Side-chain replacements in a minibinder against a polyketide cyclase

The starting design is a helical minibinder of 75 residues that lays its third helix against a loop-rich surface of the target, nogalonic acid methyl ester cyclase / aklanonic acid methyl ester cyclase from the Terrabacteria group. All structures and binding outcomes here are computed predictions, not experimental measurements.

Target sequence: MAAEQNKQVFRRVIEEGFDKGNLDALDGCFSPTYTEHQFDLPSTLEEFKGSIRYLRDTFAPFSLTIEDMITDGDKVWARMTGRGTHSKEFMGRPPTGKSFAITVIDICRFEQGKIVEHWGVPDRFHQLAQLGLLPKPPQ

Starting binder sequence: RSPIEKAIELLEAFDAKFGEKLTEKNKEHLKRLMEKGERIKAEIEANPSKSMLGVDFLGVVILDLIDILYDEMAQ

Predicted starting complex, target first:
């Protein structure tokens, strides 16, 4: 029961928030005191929504698809595929028009059906390589 | 420390150690990075929901400093 509810909350965040851009769907999914571990970002729902807006604006079209998901105790663990097209300035570089498809690992810990901790690990180096943005040694 | 603060710290350390030794082209490049860092910091302070700009800029700094070093080594 609790594990299925936690997976449903997790799916709502990924599918409604990241994949569809429906940020209002995230209201009530997070504890007011949740801890964010990704990138040392602020631990607020406002910033979590801001991160989604950033991704979806920078990489249009953007998608995030759950490939595998398991629960273990109060945590949900997911392997996902993030996809996007580099259509706006990213890391100081003009849009390349290139696309990426990378593995993303997300973990949420839950209390009383709400997210109290979040870890997100995108394969950032692979993303940069696919977009052609890694530095090139001199000839 | 926040990503934007880490980025600014890295730029300041790089400038202190190498700034006077760079070519004029790369001195100007470093100056533009430092100015951009201060603008992004102010933007995040005005709107904390834009903190991803700091994560993005830390990436900019790392990539651009490598480019500066590669250019200096090719001289």

Early in helix 3, binder S51 hydrogen-bonds to target E47, M52 nestles among target F39, L41, S51 and Y54, and D56 bonds to target Y54 and M91. Farther along, binder D64 and D67 pair with target R93, and Y70 lies along target P135 to P138. From the other helices, K6 and K36 form salt bridges with target D40 and E89, respectively.

The first design combines M34K in binder helix 2 with N47R in a loop, where neither original residue keeps a steady target contact. The modelled interface improves, and this becomes the running best. The new residues also lack steady contacts, although binder L63 now meets target R93. The contacts do not clearly explain the gain.

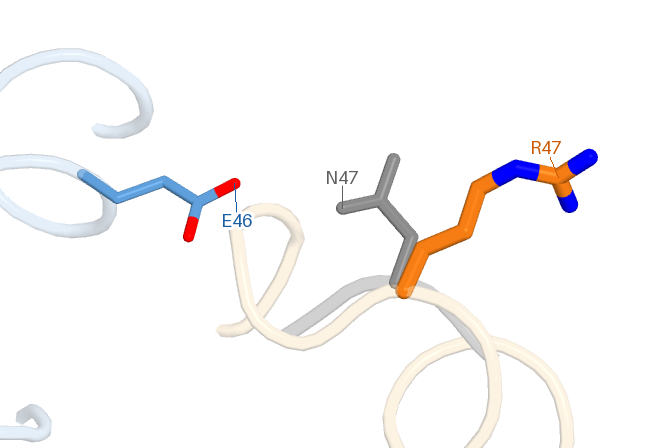
N47R near target E46, with the old side chain gray, the new one orange and the target residue blue. In every panel, a dashed line is a polar contact in that particular model; the discussion ignores those that don't recur across predictions.

D56W replaces the helix 3 aspartate that rests against target Y54 and M91, hydrogen-bonding to the former and to the backbone of the latter. It is predicted to be strongly deleterious. No reliable binding arrangement emerges, plausibly because the bulky indole cannot accept hydrogen bonds as the carboxylate does.

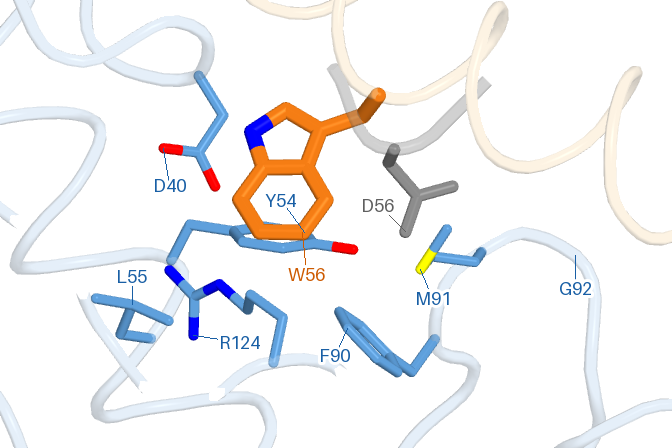
D56W amid target D40, Y54, F90, M91 and R124.

I66L and Y70Q alter the far end of helix 3, where I66 touches target P135 and Y70 spans target P135 to P138. The modelled interface deteriorates sharply. L66 has no stable contact, and Q70 reaches only target P138. Aromatic rings stack well on prolines, so losing the tyrosine may matter, though the two effects cannot be separated.

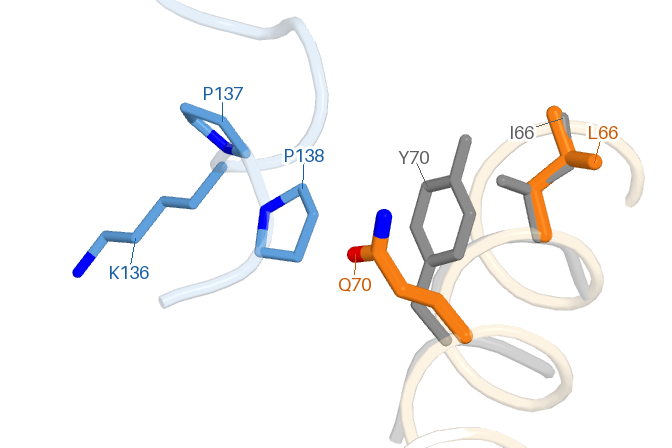
Y70Q and I66L by target K136, P137 and P138, with the old binder overlaid on the new pose.

The next design pairs M52L, at the methionine among target F39, L41, S51 and Y54, with D67E, at an aspartate bridging to target R93. Predicted binding falls steeply. The binder cannot be placed with confidence; perhaps branched leucine fits poorly where flexible methionine lies, but neither replacement is isolated here.

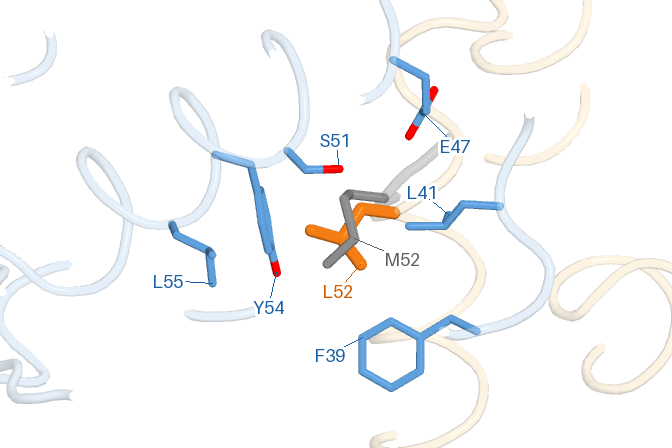
M52L among target F39, L41, S51 and Y54.

D64E lengthens another helix 3 acid paired with target R93. The predicted effect is severely deleterious. The salt bridge survives, binder L53 meets target Y54, and binder D56 pairs with target R124. However, D56 loses its bond to the target M91 backbone, and binder L63 leaves target M91 and R93. The extra length may preserve one bridge at its neighbours' expense.

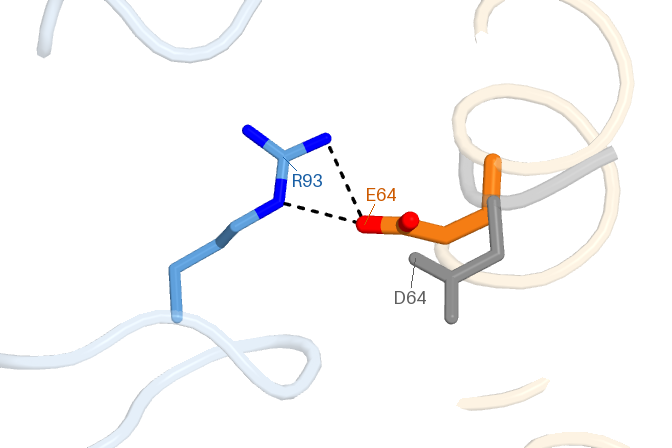
D64E beside target R93.

P3Y changes a helix 1 proline that grazes target F39 and D40, while L63Q changes a helix 3 leucine seated against target M91, R93 and P135. Together they greatly weaken predicted binding. No dependable pose remains. Burying a polar amide in the leucine's place is a plausible cause, although P3Y may contribute.

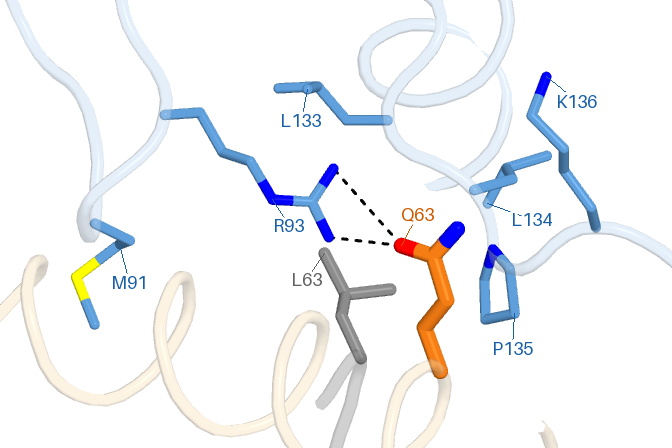
L63Q with target M91, R93, L133 and P135.

Around the start of helix 3, P48N replaces a loop proline that skims target E47, and S51V replaces a serine that touches target P42 and bonds to target E47 through both backbone and side chain. The modelled interface deteriorates badly. Placement becomes uncertain, possibly through loss of the serine hydroxyl, the proline's rigidity, or both.

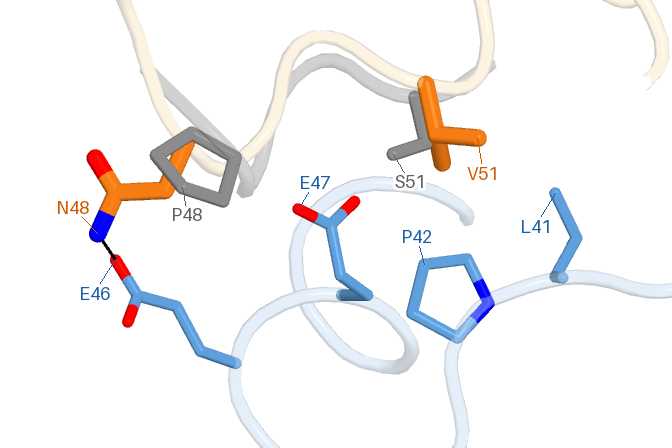
S51V and P48N near target L41, P42, E46 and E47.

In the same loop, S49Y replaces a serine that lies against target E46 and makes a backbone hydrogen bond to target E47. This is predicted to be highly deleterious. The tyrosine merely brushes E47. Binder V55 gains contact with target D40, but binder K6 loses its salt bridge, and binder S51 loses target P42 and its backbone bond to E47. The ring probably needs more room than this turn offers.

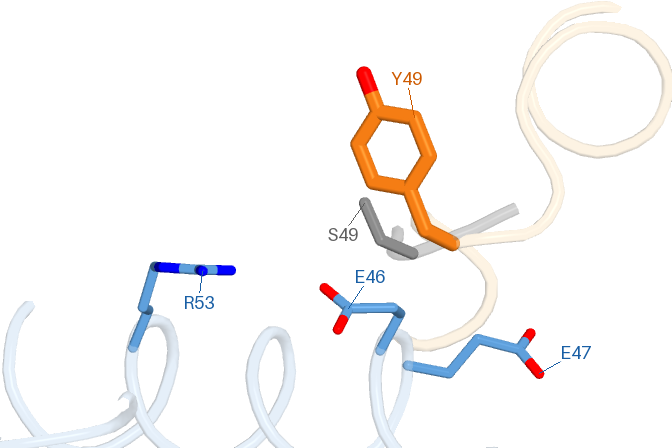
S49Y alongside target E46, E47 and R53.

D56L puts a similarly shaped but nonpolar residue in place of the aspartate bonded to target Y54 and M91. The modelled interface suffers a large setback. As with tryptophan, no convincing pose is found, suggesting that this position depends on hydrogen bonding as well as fit.

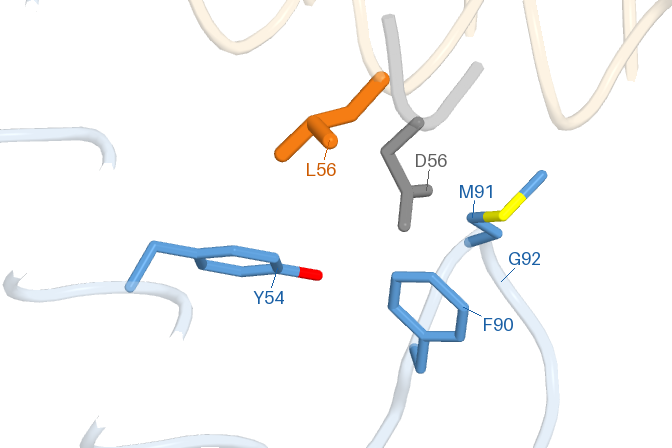
D56L facing target Y54, F90, M91 and G92.

L63Y enlarges the binder leucine that contacts target M91, R93 and P135. Predicted binding is much poorer. The tyrosine keeps those partners and adds target L133 and L134, yet the salt bridges from binder K36 to target E89 and from binder D67 to target R93 disappear. Accommodating the ring may disturb the wider fit.

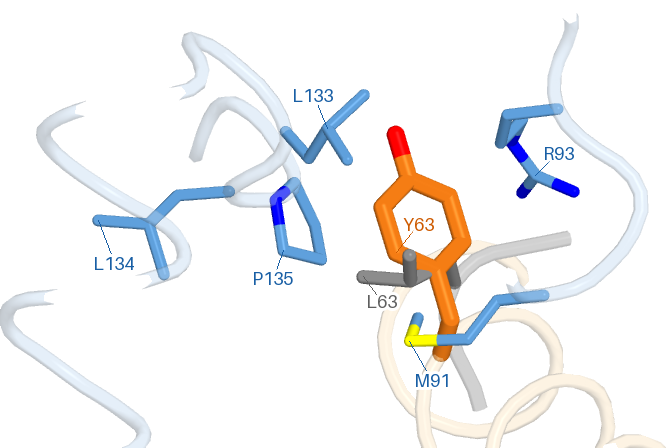
L63Y against target M91, R93, L133, L134 and P135.

I66F substitutes an aromatic ring for the helix 3 isoleucine touching target P135. The replacement is predicted to be beneficial and joins the running best. Phenylalanine meets the same proline, perhaps offering it a flatter surface, but gains no new partner.

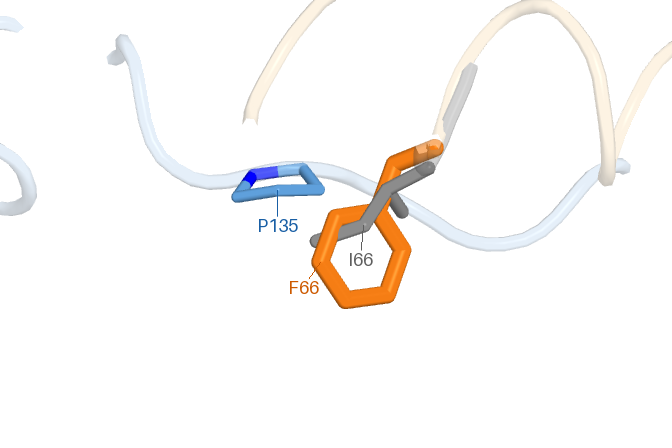
I66F next to target P135.

K50F changes a binder loop lysine in faint contact with target E47, and D56S shortens the aspartate bonded to target Y54 and M91. A large deterioration of the modelled interface follows. F50 finds no steady partner, S56 scarcely reaches Y54 and M91, and the binder shifts. Its K6 trades target D40 for F39, its S51 packs against target E47 instead of P42, and its S49 leaves target E46. Losing the aspartate is the likelier cause, given the earlier replacements there.

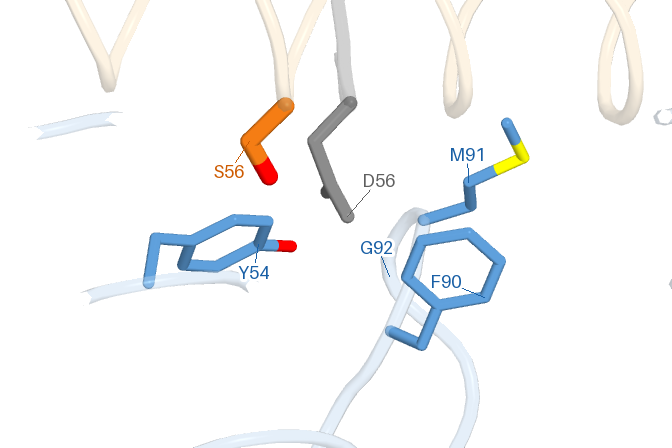
D56S with target Y54, F90, M91 and G92.

S49G removes the side chain of the loop serine contacting target E46 and E47, while D67E extends an acid paired with target R93. The modelled interface improves, and both enter the running best. G49 keeps the backbone bond to E47 without touching E46, and E67 keeps the salt bridge. A more adaptable turn or a longer reach could be responsible. Tolerance of D67E here also points toward M52L as the problem in their earlier pairing.

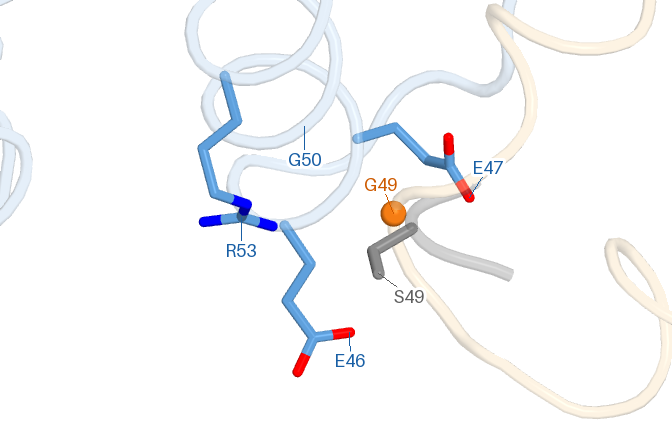
S49G near target E46, E47, G50 and R53.

P3E introduces an acid at the helix 1 proline lightly touching target F39 and D40. It is predicted to be deleterious. The glutamate sits close to D40, where the like charges probably repel.

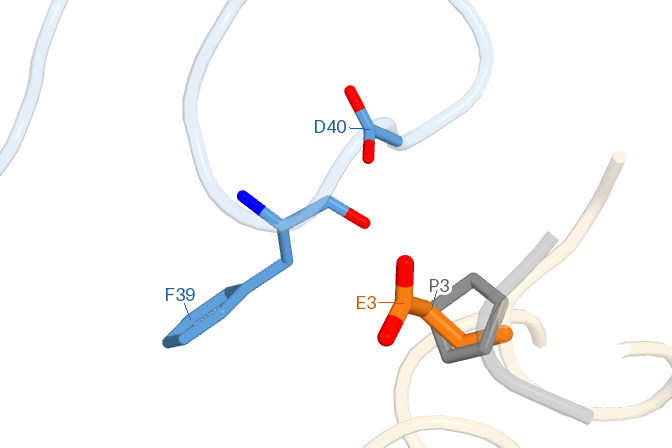
P3E beside target F39 and D40.

F66I restores isoleucine in place of the phenylalanine resting on target P135. The predicted effect is about neutral, and the running best keeps F66. Isoleucine contacts the same proline, so the ring's earlier advantage may be modest or depend on the surrounding sequence.

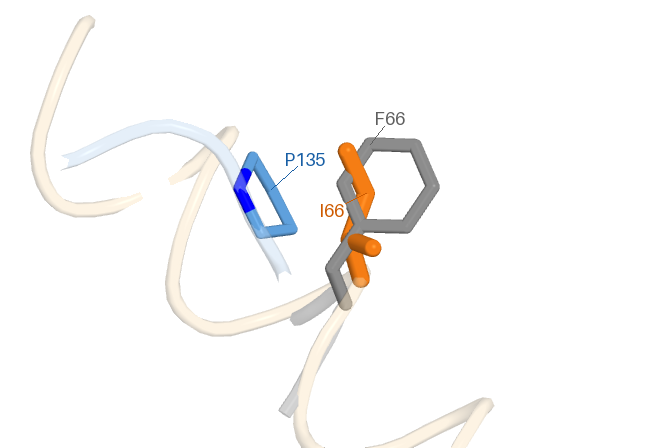
F66I next to target P135.

D64E, now with E67 nearby in the binder, again lengthens the aspartate bridging to target R93. The modelled interface deteriorates greatly. This time E64 hardly reaches R93, binder L63 again loses target M91 and R93, and binder Y70 loses target K136. Both results suggest that length matters here even when charge is conserved.

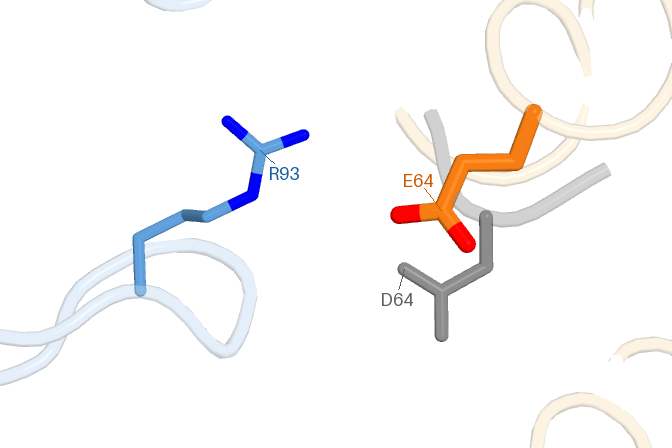
D64E facing target R93.

V60Q places a longer, polar residue at the mid-helix 3 valine that leans on target M91. Predicted binding improves, making this the running best. Glutamine retains M91 and also contacts target G92, probably because it extends farther along the loop; no new hydrogen bond is evident.

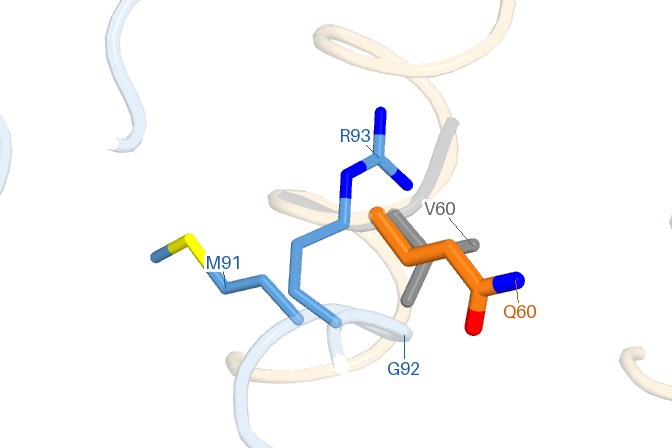
V60Q along target M91, G92 and R93.

The best design overall carries M34K, N47R, S49G, V60Q, I66F and D67E. Its interface is modelled with confidence and is predicted to be far better than the starting one.

Final binder sequence: RSPIEKAIELLEAFDAKFGEKLTEKNKEHLKRLKEKGERIKAEIEARPGKSMLGVDFLGQVILDLFEILYDEMAQ

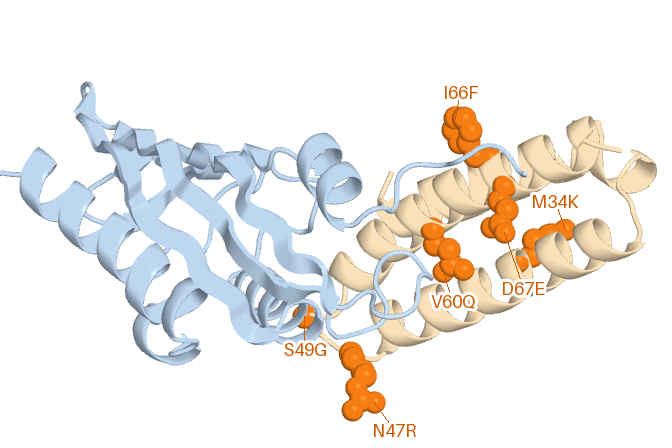
The whole final complex, with the target pale blue, the binder pale orange and side chains that differ from the start as orange spheres.

Against this target, the predictions favor an interface carried by helix 3. At its start, they favor a small residue at binder position 49 and serine at 51 for bonding to target E47, with M52 and V55 covering the hydrophobic patch around target F39. In the middle, they favor aspartate at 56 for target Y54 and M91, glutamine at 60 along target M91 and G92, and leucine at 63. Target R93 is best served by aspartate at binder position 64 and either acid at 67. The target's proline-rich stretch suits phenylalanine or isoleucine at 66 and probably tyrosine at 70, while binder K6 and K36 supply flanking salt bridges.

The predictions disfavor giving up binder D56, lengthening D64, placing a bulky ring at 49 or 63, and bringing an acid close to target D40. Added local contact does not appear to pay when it costs established interactions elsewhere.